The target is a two-component sensor kinase/response regulator hybrid from Zetaproteobacteria, possibly just one domain of it.

Target sequence: MRGNMSHKSKKLLLVDDDQTVLKLMTEVLTDFGHCVTSVPSARHALNHFTSAGQAFDLLITDICMPGMNGVELIKAVRAHNGTLPIIAISGFSEPEDQNEIAHYDARMLTKPVDFQTLKQTIDAL

Starting minibinder: MSEEEEFERLFEELMERARGNPRLAEFVRTLAEFLKDEFGPPGRRERPRELLRRLLRRIKEAR

Nothing here was measured: every structure and outcome is a computed prediction.

Q: With the starting binder as the baseline, what do the substitutions N21R, F34S, R54M and L55M do?

A: The modelled interface deteriorates sharply, and the mutant cannot be placed reliably. In the baseline, the binder's loop residue N21 hydrogen-bonds to target D18, and F34 in helix 2 lies against target F32, F115 and Q116. In helix 3, R54 forms salt bridges with target E27 and D31, while L55 rests on target L24 and E27. Losing both a ring and a positive charge could be costly, but the effects cannot be separated.

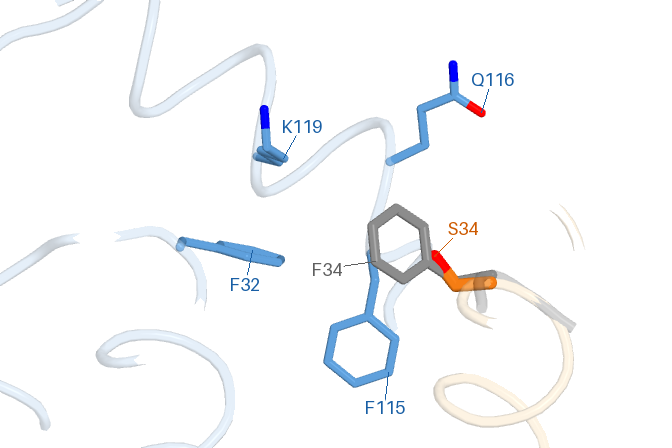
F34S laid onto the baseline pose near target F32, F115 and Q116, with the old side chain gray, the new one orange and target residues blue. These views use one predicted model apiece and draw its polar contacts as dashes; the text goes by what most predictions agree on, which may be fewer bonds.

Q: What happens when helix 2 takes R23A and F27T?

A: Predicted affinity falls. Binder R23 forms salt bridges with the target's acidic cluster of D16, D17 and D62, which alanine cannot do. Binder F27 covers target L24, M25, V28 and F115, whereas the shorter threonine keeps only L24 and F115. Either loss could outweigh the hydrogen bond that binder T30 gains to the backbone of target V113.

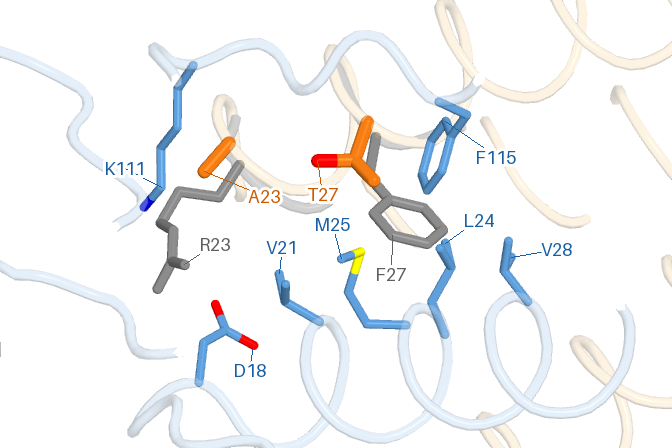
F27T and R23A with target D18, L24, M25, V28, K111 and F115.

Q: How does the binder fare with L24W, E26T, F27L and I59V?

A: It scores below the baseline. Binder W24 still meets target T20 and L24, and T26 still meets target P112, so neither gains a partner. Binder L27 trades target M25 and V28 for V21 and V113. In helix 3, the smaller V59 leaves target L24 and only grazes K23. Binder R23 also loses its salt bridge to target D17. Small losses may be adding up.

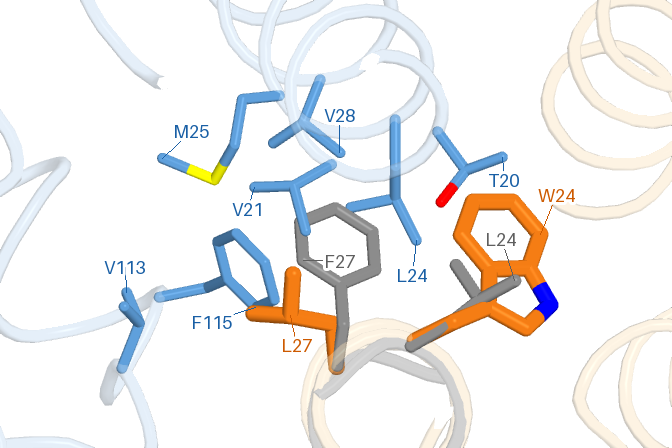
F27L and L24W among target T20, V21, L24, M25, V28, V113 and F115.

Q: What about L24R together with R54Q?

A: The pair is predicted to impair binding severely, and no dependable arrangement emerges. Binder L24 normally sits on target T20 and L24, where a charged arginine would probably be hard to bury. Glutamine at 54, meanwhile, lacks the charge that pairs with target E27 and D31.

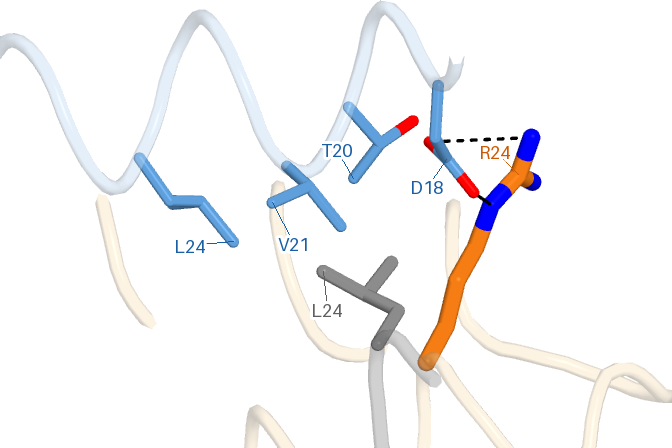
L24R near target D18, T20, V21 and L24.

Q: Where do E26M, F34L, L55W and R58K lead?

A: To a steep fall in predicted affinity, with the binder's position left uncertain. In the baseline, binder E26 leans on target P112, and R58 both touches target E27 and forms a salt bridge with it. Lysine keeps that charge, but leucine removes the ring beside target F32 and F115, and tryptophan may crowd target L24 and E27. These remain only suspects.

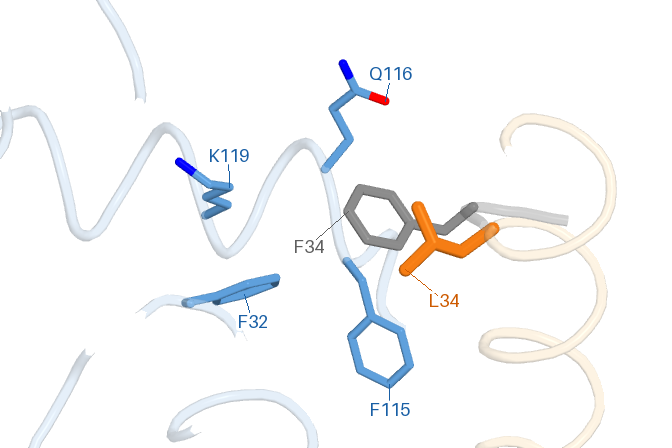
F34L beside target F32, F115, Q116 and K119.

Q: What is the effect of F34I with R58E?

A: The mutant scores far below the baseline and finds no convincing fit. Isoleucine is hydrophobic, but its branched shape may be a poor replacement for a flat ring against target F32 and F115. Glutamate at 58 reverses the charge facing target E27. This pair alone cannot tell us which matters more.

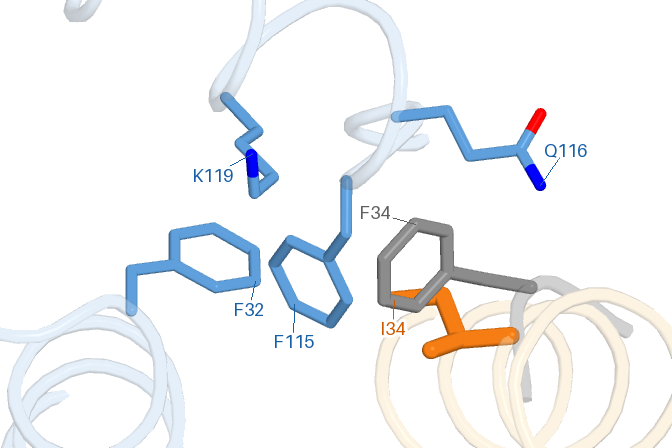
F34I with target F32, F115, Q116 and K119.

Q: Suppose the binder carries E26D and L55R?

A: Its modelled interface deteriorates badly, leaving no trustworthy contacts to read. Aspartate shortens the side chain that reaches target P112. Arginine at 55 might seem suited to target E27, but that position also covers target L24, and placing a charge against leucine is plausibly the greater cost.

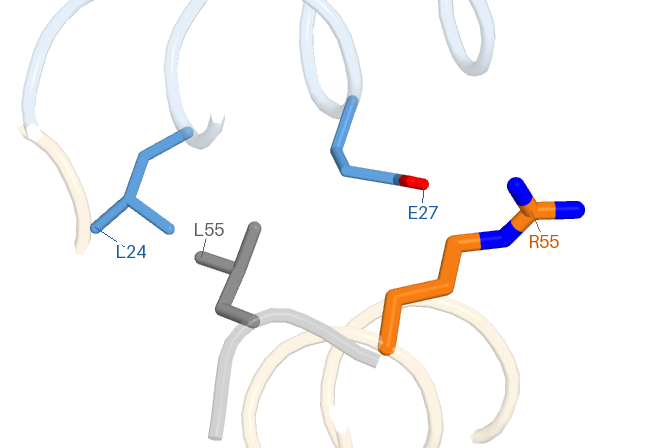
L55R laid onto the baseline pose beside target L24 and E27.

Q: What follows from L31M in helix 2 and R58H in helix 3?

A: Predicted affinity drops. Binder M31 touches target V28 and F115, just as leucine does. Binder H58 exchanges the salt bridge with target E27 for a hydrogen bond and also reaches target L24, while binder A62 picks up target T20. With so much retained, the contacts do not clearly explain the decline.

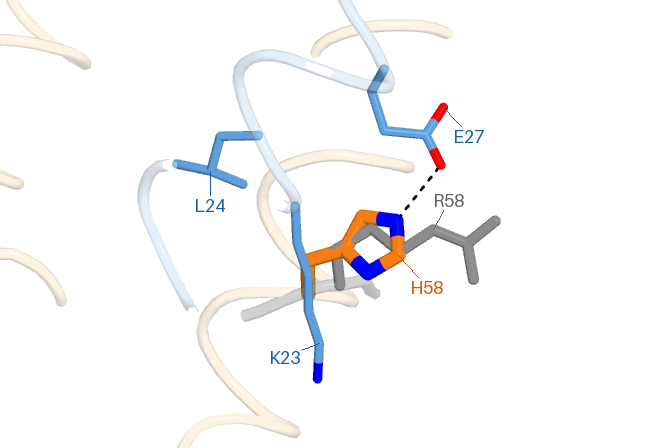
R58H next to target K23, L24 and E27.

Q: And L31G combined with F34Y?

A: This mutant is predicted to impair binding greatly, and its placement is unreliable. Glycine removes the side chain covering target V28 and F115, and it tends to destabilize helices. Tyrosine preserves the ring at 34, so L31G is the likelier cause, though it is not tested alone.

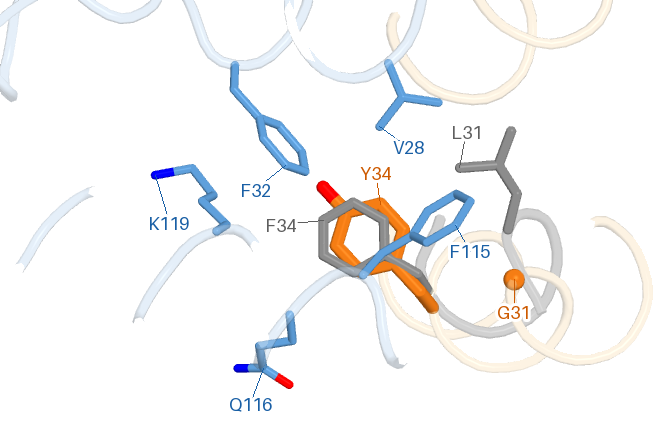
F34Y and L31G near target V28, F32, F115 and Q116.

Q: What comes of E26A, L51I, L55Y and R58I?

A: The modelled interface deteriorates. Binder Y55 adds contact with target V28 and a hydrogen bond to D31, and I58 spreads over target K23, L24 and E27 without the old salt bridge. However, A26 scarcely reaches target P112, and I51 loses leucine's hold on target E27 and D31. Binder R47 also loses its salt bridge to D31, and F27 leaves target V28. The bulky tyrosine may make its gains at its neighbours' expense.

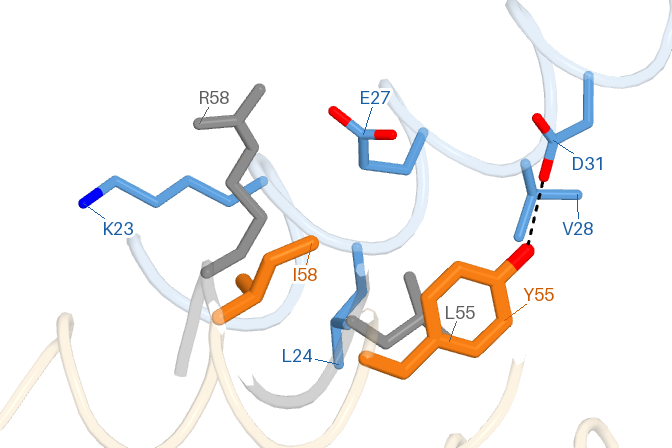
L55Y and R58I against target K23, L24, E27, V28 and D31.

Q: How do F27Q, F34Y, D37E and R58E compare with the baseline?

A: The modelled interface improves, and this mutant becomes the baseline. Binder Q27 gives up target V28 but keeps L24, M25 and F115, and it hydrogen-bonds to the backbone of V113. An amide can satisfy a backbone group beside a hydrophobic patch, which phenylalanine cannot. Binder Y34 keeps the old ring's partners, and position 37 has no lasting contact either way.

Binder E58 sits near the like charge of target E27, yet gains contact with target K23, including a backbone hydrogen bond. Elsewhere, binder N21 gains a hydrogen bond to target T20, R23 loses target D17 and D62, and T30 leaves target F115. No substitution earns sole credit, but F34Y and R58E are evidently tolerable here, which casts more suspicion on their earlier companions, L31G and F34I.

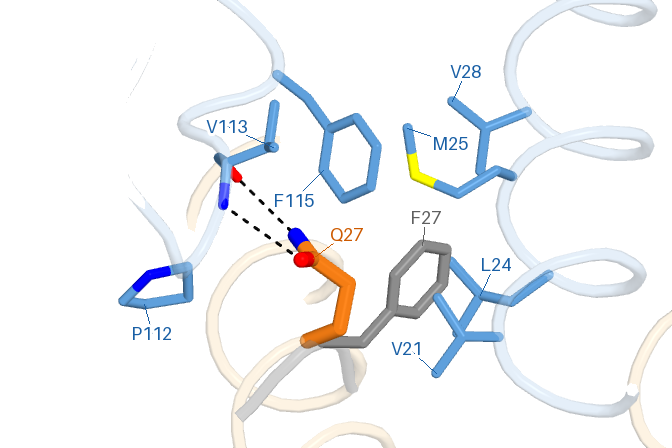
F27Q among target L24, M25, V28, P112, V113 and F115.

Q: What do E4A in helix 1 and E33K in helix 2 do to this baseline?

A: Predicted affinity falls steeply. Neither position touches the target consistently, before or after. Binder R54 loses its salt bridge to target D31, and E58 swaps its backbone hydrogen bond with target K23 for a salt bridge. These indirect shifts do not readily account for so large a drop.

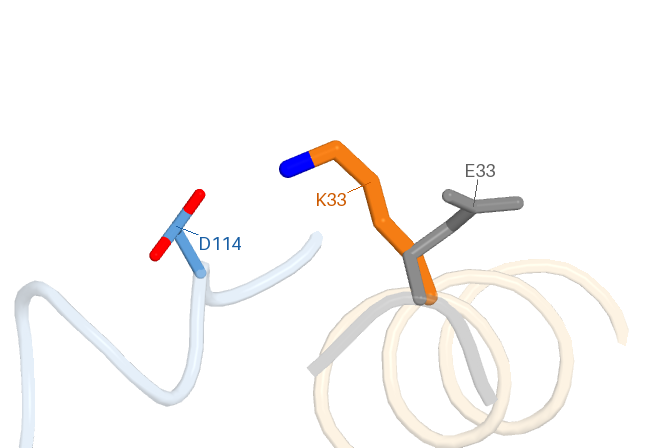
E33K with target D114.

Q: What if the binder takes R23H, V28Q, T30L and L51K?

A: It scores far below the baseline, with no settled position on the target. Histidine is shorter than arginine and mostly neutral, so it would probably lose the salt bridge to target D16. Leucine cannot reproduce the side-chain hydrogen bonding of T30, which here bonds to the backbone of target V113. Binder V28, which only brushes target L24, turns polar, and L51, which rests on target E27 and D31, turns charged. Any of these could contribute.

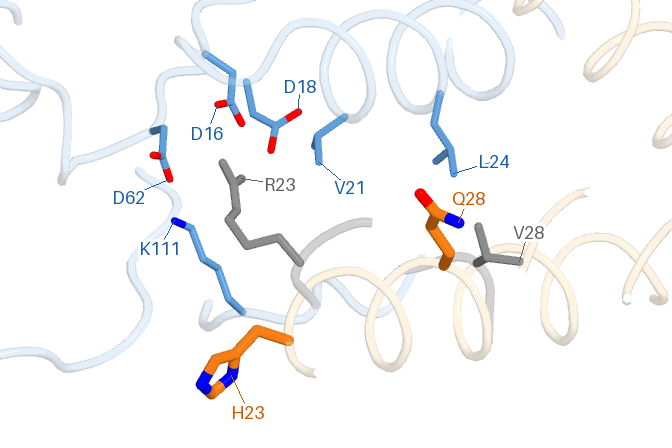
R23H and V28Q laid onto the baseline pose near target D16, D18, L24, D62 and K111.

Q: What happens with E4A and L55V?

A: The pair is predicted to improve binding greatly, and both are carried into a new baseline. Binder A4 stays clear of the target, and V55 keeps leucine's partners, target L24 and E27. Binder T30 regains target F115, A62 reaches target K23, and E58 trades its backbone hydrogen bond to K23 for a salt bridge.

That salt bridge and E4A both appeared in the E33K mutant too, so neither suffices. L55V is the likelier source of the gain, perhaps because a smaller side chain lets helix 3 settle closer. By the same comparison, E33K probably caused the earlier fall.

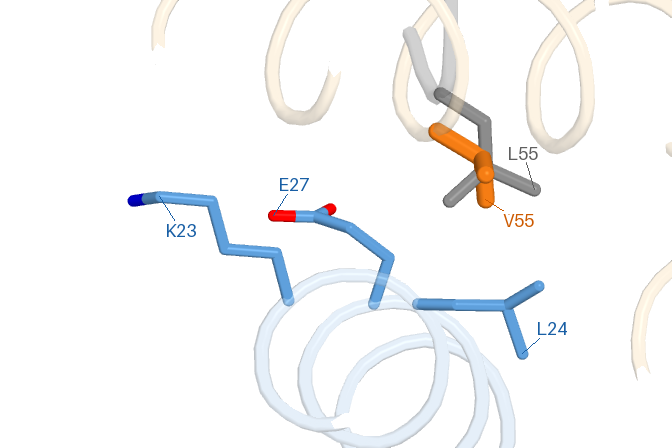
L55V beside target K23, L24 and E27.

Q: How about L31Y, E38K, V55M and E58Y?

A: Predicted affinity plunges, and the complex cannot be modelled with confidence. Binder L31 fits among target L24, V28 and F115, where tyrosine may be too large. Methionine adds bulk at 55, and tyrosine at 58 cannot form the salt bridge to target K23. E38K reverses a charge that only skims target Q116. Crowding is a reasonable guess.

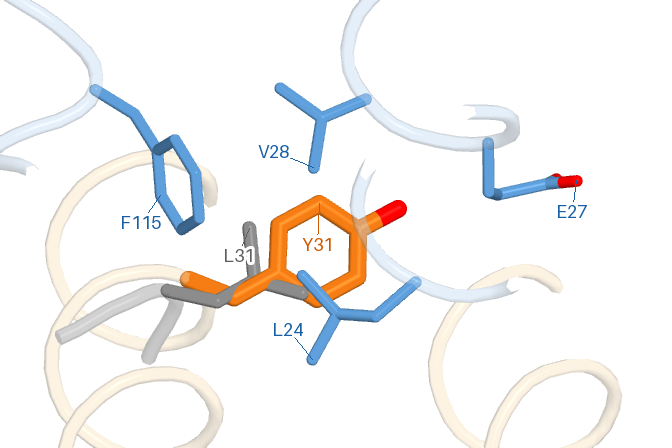
L31Y among target L24, E27, V28 and F115.

Q: What is the result of N21H, R23A, R29E and R49I?

A: The mutant scores far below the baseline. Binder H21 keeps the hydrogen bonds to target D18 and T20, and positions 29 and 49 remain without stable contacts. But A23 loses the salt bridge to target D16 and hardly reaches V21. Binder R47 lets go of target D31, which now has the like charge of binder E46 nearby. Removing three arginines plausibly suits this acidic surface poorly.

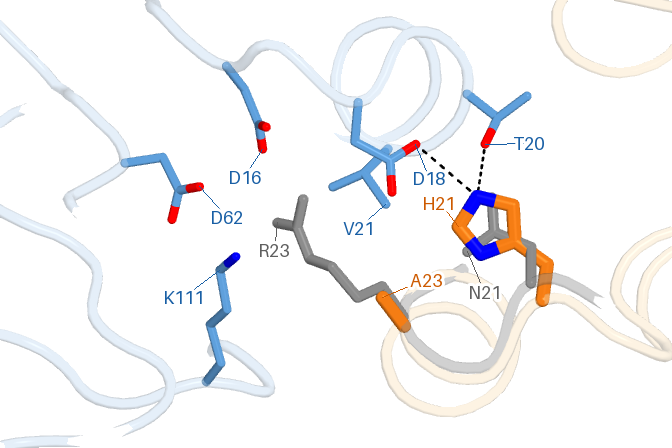
R23A and N21H near target D16, D18, T20, V21, D62 and K111.

The best design overall carries E4A, F27Q, F34Y, D37E, L55V and R58E. It scores far above the starting binder, and its interface is predicted with confidence.

Final sequence: MSEAEEFERLFEELMERARGNPRLAEQVRTLAEYLKEEFGPPGRRERPRELLRRVLREIKEAR

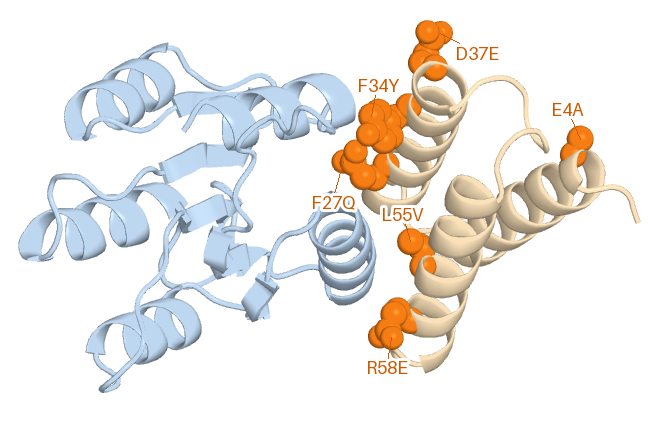
The final complex, with the target pale blue, the binder pale orange and side chains that differ from the start as orange spheres.

The predictions favor a binder whose helix 2 covers the hydrophobic patch of target L24, M25, V28, F32 and F115. That means leucine at binder position 31, an aromatic ring at 34, and glutamine at 27 to reach the backbone of target V113. Binder L24 extends the cover to target T20 and V21. In helix 3, they favor leucine at 51 and a compact valine at 55.

Around this core, the preferred charges are binder R23 for target D16, R47 for target D31, and R54 for target E27 and D31. Position 58 can be glutamate, paired with target K23. Although most substitutions were tested only in groups, the predictions argue against removing those arginines, losing the ring at 34, putting glycine or tyrosine at 31, placing charge at 24 or 55, enlarging 55, or reversing the charge at 33.